# Side-chain substitutions in an antibody Fv against amicyanin

The site on Nocardia amicyanin posed a problem of mixed chemistry. Built mostly from loops, it set prolines and aliphatic side chains beside amides, backbone groups and charges of both signs, so a binder had to cover nonpolar surface while accommodating its polar neighbours.

Target sequence: MKFSPATLTVKTGDTVTWKFADRVPHAVQGIGDAAMGINSPIFTKGEWSYTFPVAGTYRYLCPLHPDMRGTVTVQ

Starting Fv: VH: QVQLVQSGAEVKKPGSSVKVSCKASGGKSRSDIIHWVRQAPGQGLEWMGGILPSADYADYNQRFKGRVTITADESTSTAYMELSSLRSEDTAVYYCARINIYLRRGYAFDYWGQGTLVTVSS VL: DIVMTQTPLSLSVTPGQPASISCRSSQSFEDDDDYTRLHWYLQKPGQSPQLLIYFVSNRDSGVPDRFSGSGSGTDFTLKISRVEAEDVGVYYCMQNEFFPLTFGQGTKLEIK

Structure prediction before any mutation:
């Protein structure tokens, strides 16, 4: 299981949407203080979105599957 | 506070199965993940698997694949671990423990059951 | 599987003296120190394990400040600045960064 794409570059004010279709429970959580706003509920299908107001590099993972990781670079 | 209370000790014959229960009470959450960890006499701790009861989704240590089944009944706040085809080396204390990914301390096993001794003897 | 190797496996300490327990992982953890999923438990004689330290260095509620955790990458350490009689038991590190979850073999602490 992995996020695809694992790395994404967006602009400030852009919204990123995470979608899960594998019917396995997942959540999206940020790694580190700057990414604390990334904190989805657990869901098995559907989507969850977060809007990035500040430029930076935001690492995240699925806390139920810690090998599932990704990065959003906001410019 | 969360409390985890397990079913009582069992004596089993080789080749049989055992089902241990773990009832949660107190400050429980739908996000609680109930894990099973065993400890053979005088030995260390071994993770067996865990279940997210609200999604009825279980993951297993592949070492036990095919012999362990973890289930839950959300209405009674009870998780179950069933180990089949028992062998003498399955003699151990079986613990349930909680993870909750929305608490920093809950990324660790922050609450443990009292343990259930399962003895497998001919 | 990630192997967690503890040293020493047994430790005999005079009350009031320091103790140090090492936990080494077979793979590096790539997280920041504050988010590395390496935890410590104490199992006192006849009891269930209890949480001692979470995320490398955070003491659980009620854990005395003579306990401290540190480390990064592959190497982690639990220190007791002054051992007391109540500290007797087996100390385990655990990782839940990778499946399956794995524990160190344990370090038995005894009073000399």
């Amino acid at each position: 299981m992995k996020f695809s794409p694992a790395t994404l570059t967006v602009k400030t004010g852009d919204t990123v949407t995470w979608k899960f279709a594998d019917r396995v429970p997942h959540a999206v959580q940020g790694i580190g203080d700057a990414a604390m706003g990334i904190n989805s509920p657990i869901f098995t299908k559907g989507e969850w979105s977060y809007t990035f107001p500040v430029a930076g590099t935001y690492r995240y993972l699925c806390p139920l599957h810690p090998d599932m990781r990704g990065t959003v670079t906001v410019q | 506070q969360v409390q985890l209370v397990q079913s009582g000790a069992e004596v089993k014959k080789p080749g049989s199965s055992v089902k241990v229960s773990c009832k949660a009470s107190g400050g429980k959450s739908r996000s609680d993940i109930i894990h099973w960890v065993r400890q053979a006499p005088g030995q260390g701790l071994e993770w067996m698997g865990g279940i997210l009861p609200s999604a009825d989704y279980a993951d297993y240590n592949q070492r036990f694949k095919g012999r362990v089944t973890i289930t839950a009944d959300e209405s009674t706040s009870t998780a179950y671990m069933e180990l089949s085809s028992l062998r003498s080396e399955d003699t151990a204390v079986y613990y349930c423990a909680r993870i909750n990914i929305y608490l920093r301390r809950g990324y660790a096993f922050d609450y443990w059951g009292q343990g259930t001794l399962v003895t497998v003897s001919s | 599987d990630i192997v967690m190797t503890q040293t020493p496996l047994s430790l005999s300490v005079t009350p009031g003296q320091p103790a140090s327990i090492s936990c080494r992982s077979s793979q590096s953890f790539e997280d920041d120190d504050d988010y590395t999923r390496l935890h410590w438990y104490l199992q006192k004689p006849g009891q269930s394990p209890q949480l001692l330290i979470y995320f490398v260095s955070n003491r659980d509620s009620g854990v005395p400040d003579r306990f401290s955790g540190s480390g990064s990458g592959t190497d982690f350490t639990l220190k007791i600045s002054r051992v007391e009689a109540e500290d007797v038991g087996v100390y385990y590190c655990m990782q839940n960064e990778f499946f399956p979850l794995t524990f160190g073999q344990g370090t038995k602490l005894e009073i000399k």

Binder residues carry the prefix H: (heavy chain) or L: (light chain), and target residues have none. Numbering is sequential along each chain. All structures were predicted, and the binding outcomes were computed from them rather than measured.

## 1. H:A55F

With H:A55F, predicted binding rose sharply over the starting design. In CDR-H2, alanine had reached only P25, whereas phenylalanine lay against P25, I42 and T44. The ring probably covered a largely nonpolar patch that a methyl group could not span. The substitution was carried forward.

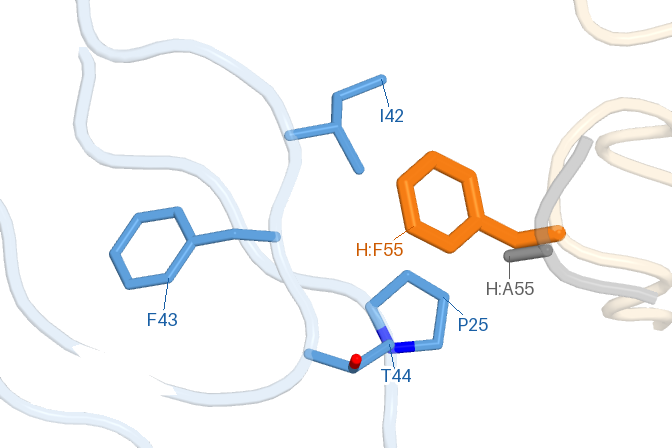
H:A55F beside P25, I42, F43 and T44, with the old side chain in gray, the new one in orange and target residues in blue. Here and below, any dashes link polar atoms that lie close in one sampled model; some don't hold up in repeat predictions, and the text doesn't count them.

## 2. H:F55V

Judged against the best design so far, the H:F55V variant's modelled hold was far looser. Valine kept P25 but gave up I42 and T44, returning to the reach of alanine. Hydrophobic character alone therefore seemed insufficient without size, and phenylalanine stayed.

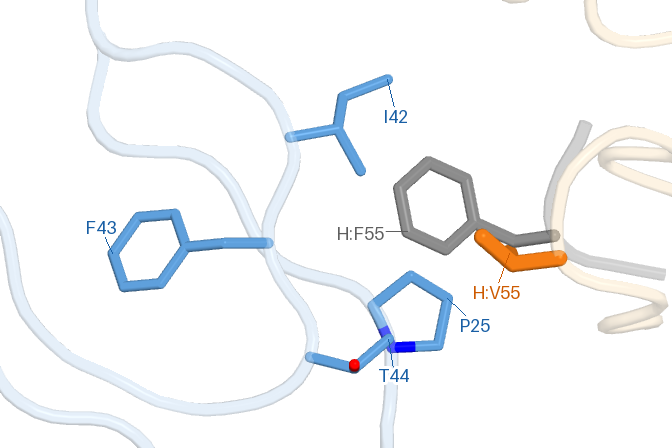
H:F55V with target residues P25, I42, F43 and T44.

## 3. L:R37Y and L:N96D

For L:R37Y with L:N96D, the computed verdict was an impaired binder. In CDR-L1, tyrosine preserved the packing against L61 and removed a positive charge near R69. In CDR-L3, aspartate grazed P66, as asparagine had, and also R69. Heavy-chain contacts shifted too: H:R104 engaged Q29, G30 and M36, while H:Y102 and H:Y107 lost hydrogen bonds. Neither substitution could be blamed alone, and the pair was dropped.

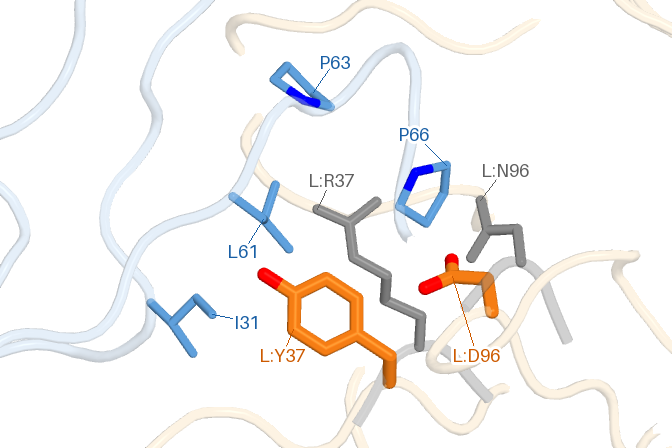
L:R37Y and L:N96D near I31, L61, P63 and P66.

## 4. L:R37E

When L:R37E was tried, predicted binding fell. Glutamate removed the like-charge pairing with R69 and rested on P66 instead of L61. Elsewhere, the hydrogen bonds from L:Y35 to D33 and from H:Y107 to Q29 disappeared, although H:R104 gained contacts. Arginine may have supported the surrounding loops in a way that outweighed any repulsion, and it was retained.

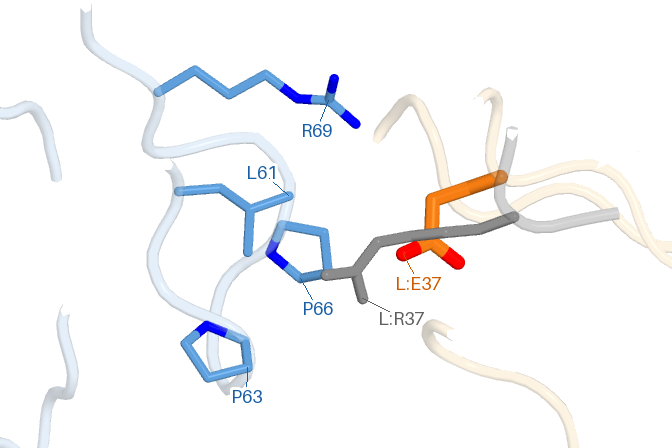
L:R37E alongside L61, P63, P66 and R69.

## 5. L:E30L and L:N96D

Together, L:E30L and L:N96D gave a firmer predicted hold than the best design so far. Glutamate in CDR-L1 had only brushed R59, while leucine settled against R69, plausibly using the aliphatic part of that arginine. L:D96 remained at the fringe of P66. H:R104 gained contacts with Q29, G30 and M36, while H:Y102, H:Y107 and L:R37 lost some of theirs. Both substitutions were carried forward, with their separate shares unresolved.

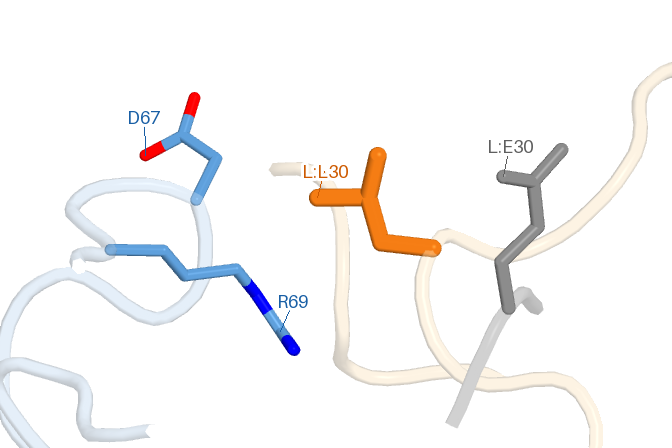
L:E30L with target residues D67 and R69.

## 6. H:I33Y

The H:I33Y variant was computed to be an equivalent binder. Both side chains rested on L64 from CDR-H1, so the ring and hydroxyl found no new partner, and H:F55 lost a contact with F43. Either residue apparently supplied adequate nonpolar surface. Isoleucine stayed.

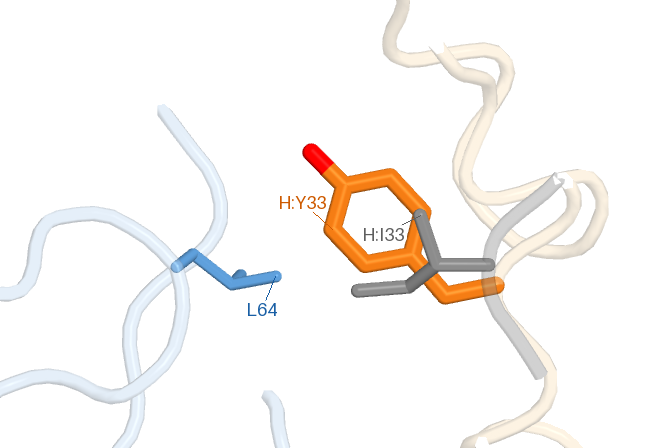
H:I33Y next to target residue L64.

## 7. H:Y102W

With H:Y102W, predicted binding held steady. In the best design so far, this CDR-H3 tyrosine lay against N39, whereas tryptophan only skimmed Q29, N39 and S40. The larger ring seemed to offer nothing extra to this polar stretch and was not adopted.

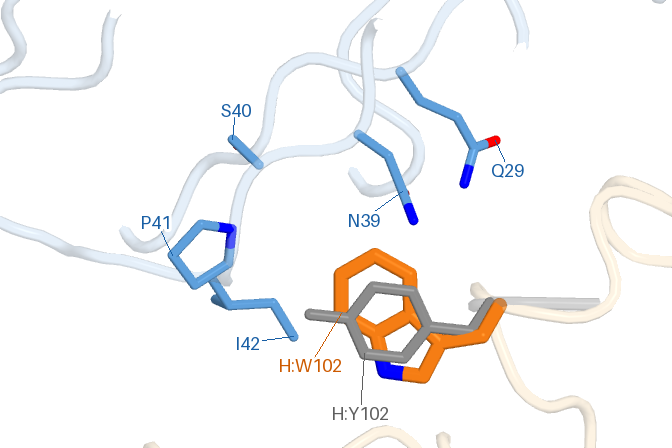
H:Y102W near Q29, N39, S40, P41 and I42.

## 8. H:Y107R and L:L30D

The variant combining H:Y107R and L:L30D had a looser modelled hold than the best design so far. In CDR-H3, arginine kept the hydrogen bond to the P63 backbone, added one to the L64 backbone and met P66. Aspartate, however, lost leucine's packing against R69 and found no lasting partner despite its complementary charge. That loss may have outweighed the gains, but the arginine could also have carried a cost. Neither was kept.

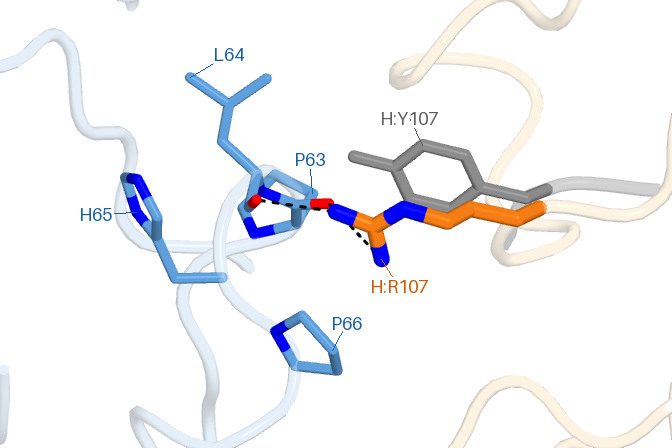
H:Y107R beside P63, L64, H65 and P66.

## 9. H:Y107H

For H:Y107H, the computed verdict was an improved binder. Histidine bonded to the P63 backbone just as tyrosine had, so its own contacts did not explain the gain. Elsewhere, H:R104 acquired a hydrogen bond to N39 and L:F98 came against D67. The smaller ring may have let neighbouring residues settle closer. Histidine was carried forward.

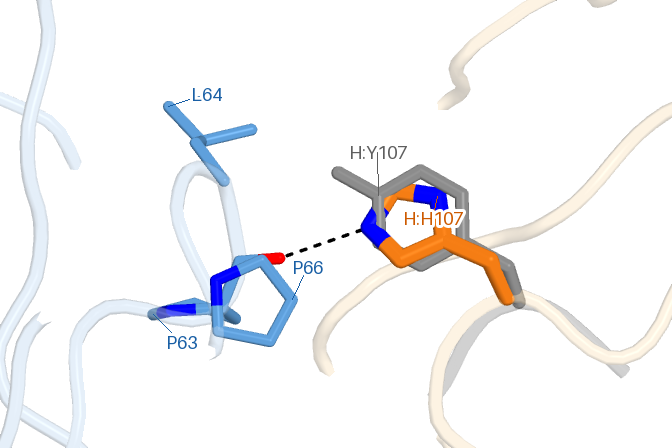
H:Y107H with target residues P63, L64 and P66.

## 10. H:I101E

When H:I101E was tried, predicted binding dropped. Isoleucine in CDR-H3 had packed against I42 and P63 while its backbone bonded to Q29, but glutamate made no persistent contact. H:R104 also lost its hydrogen bonds, although H:L103 moved onto P63 and L64. A carboxylate is costly to strip of water and probably suited this nonpolar spot poorly. Isoleucine was retained.

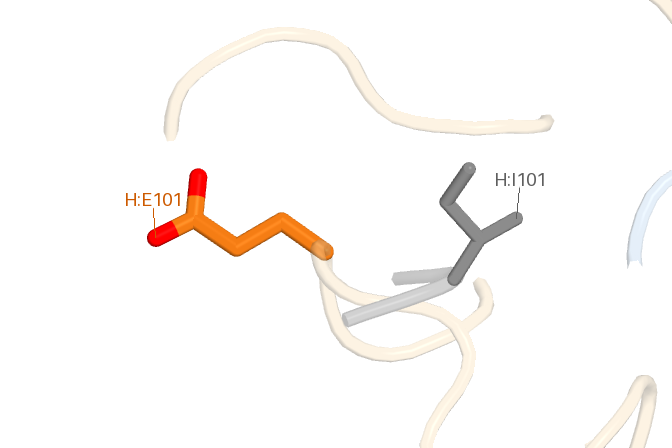
H:I101E, with the old binder laid onto the new pose.

## 11. H:R104K

Against the best design so far, the H:R104K variant's predicted hold was neither firmer nor looser. The CDR-H3 arginine had bonded to N39 and the backbones of G30 and I38, and had lain against M36. Lysine merely rested on Q29. The polar network thus seemed to bring little net benefit, perhaps because water could satisfy the same groups. Arginine stayed.

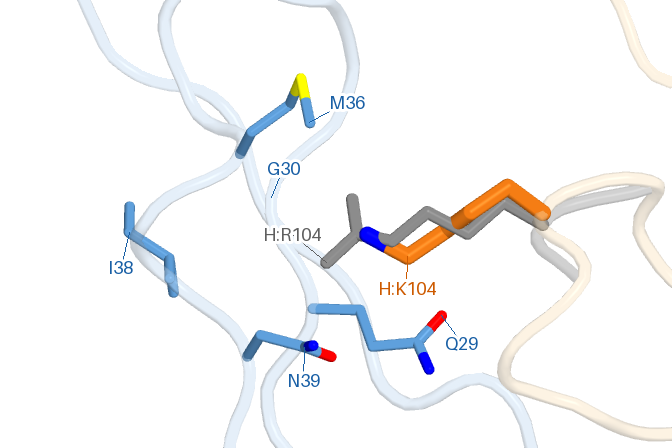
H:R104K near Q29, G30, M36, I38 and N39.

## 12. H:R104T and L:F99L

H:R104T with L:F99L was computed to give an impaired binder. Threonine lost all of arginine's contacts, and leucine in CDR-L3 lost phenylalanine's packing against P66. Aromatic rings pair well with proline, and the tolerance of lysine at H:104 made the missing ring a plausible cause. Neither substitution was tested alone, however, and both were discarded.

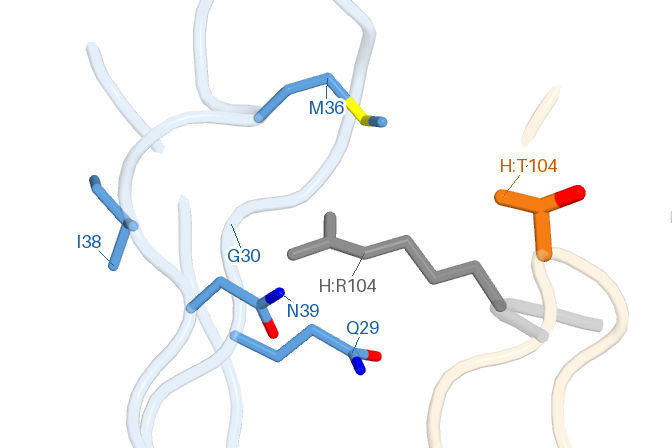
H:R104T alongside Q29, G30, M36, I38 and N39.

## 13. L:D96I

With L:D96I, modelled binding declined. Both residues made only glancing contact with P66, which left the result unexplained locally. Several CDR-L1 contacts appeared, while H:L52 left L64 and H:R104 lost G30 and M36. An indirect effect on loop arrangement was possible. Aspartate was kept.

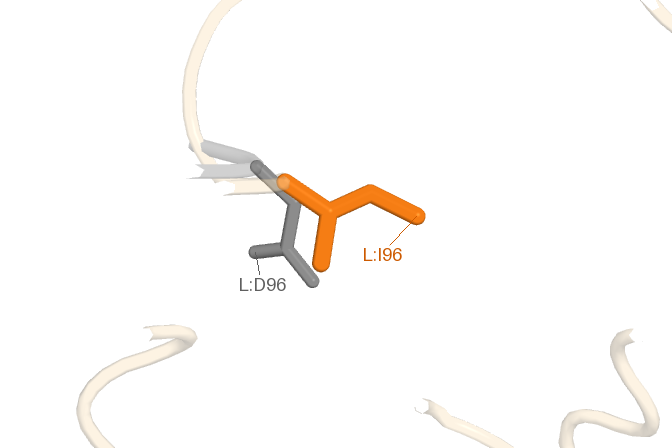
Close-up of the L:D96I substitution.

## 14. L:E97L

The L:E97L variant's predicted hold was about as firm as that of the best design so far. Either side chain in CDR-L3 only brushed P66, D67 and R69. Salt bridges to R59 and R69 passed from L:D31 to L:D32, suggesting that neighbouring acids could stand in for one another. Glutamate remained.

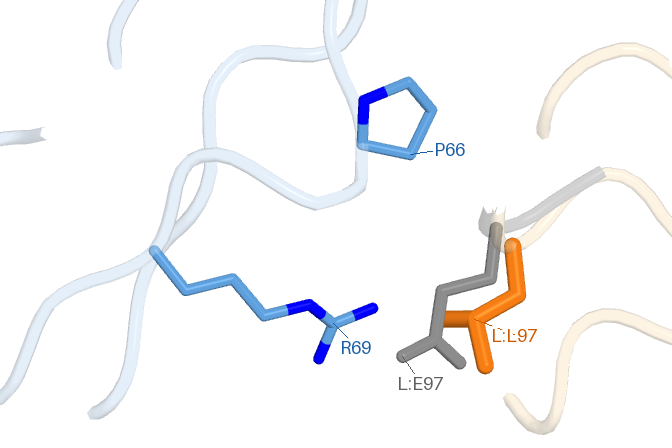
L:E97L with target residues P66 and R69.

## 15. L:R37F

For L:R37F, the computed verdict was a severely impaired binder. Arginine had rested on P66 with its charge near R69, whereas phenylalanine packed against L61, P66 and R69. These apparently favorable contacts did not account for the loss. As with glutamate and possibly tyrosine, the replacement may have removed a structural contribution of the long cationic side chain. Arginine was retained.

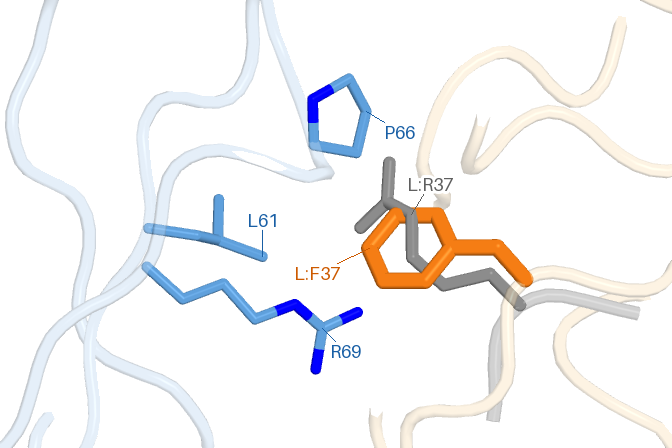
L:R37F beside L61, P66 and R69.

## 16. H:R104F

When H:R104F was tried, predicted binding stayed about level. Phenylalanine gave up the hydrogen bonds to G30, I38 and N39 but lay against Q29 and M36. Together with the lysine result, this suggested that a side chain large enough to reach the surface sufficed. The substitution was not carried forward.

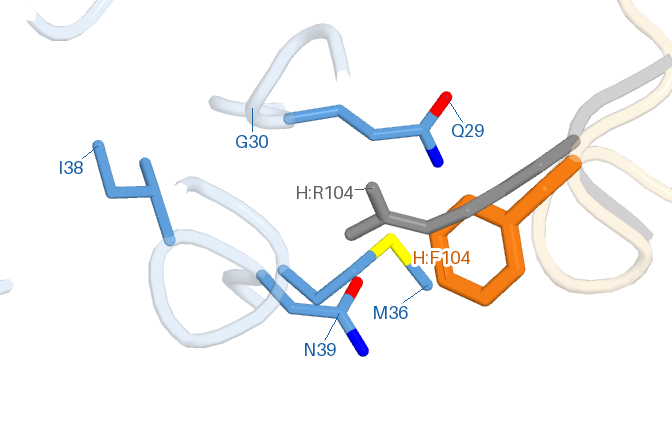
H:R104F near Q29, G30, M36, I38 and N39.

## Final design and site preferences

The best design overall came from trial 9 and carried H:A55F, H:Y107H, L:E30L and L:N96D. Its predicted binding was far better than that of the start, and its interface was modelled with confidence.

Final Fv: VH: QVQLVQSGAEVKKPGSSVKVSCKASGGKSRSDIIHWVRQAPGQGLEWMGGILPSFDYADYNQRFKGRVTITADESTSTAYMELSSLRSEDTAVYYCARINIYLRRGHAFDYWGQGTLVTVSS VL: DIVMTQTPLSLSVTPGQPASISCRSSQSFLDDDDYTRLHWYLQKPGQSPQLLIYFVSNRDSGVPDRFSGSGSGTDFTLKISRVEAEDVGVYYCMQDEFFPLTFGQGTKLEIK

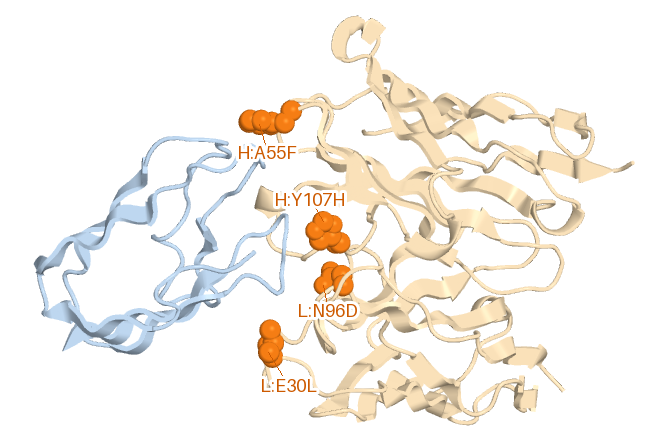
The whole final complex, with the target in pale blue, the binder in pale orange and side chains that differ from the start as orange spheres.

The predictions favored nonpolar coverage of P25, I42, P63 and L64. The clearest preference was for a large aromatic side chain at H:55, supported by a hydrophobic residue at H:101. H:L52 and H:Y57 shared this surface but were never varied. At H:107, histidine was preferred to tyrosine as the partner of the P63 backbone.

On the light chain, the predictions favored arginine at L:37 despite its proximity to R69. Leucine at L:30 and phenylalanine at L:99 were supported only by paired substitutions, while aspartate at L:96 outperformed isoleucine. Acidic CDR-L1 residues supplied salt bridges to R59 and R69. Positions H:33, H:102 and L:97 tolerated the replacements tried, and H:104 accepted lysine or phenylalanine, all without gain.

The predictions argued against small side chains at H:55, a carboxylate at H:101, and aromatic or acidic replacements at L:37. Neither additional contacts nor an apparently better charge match reliably meant stronger predicted binding.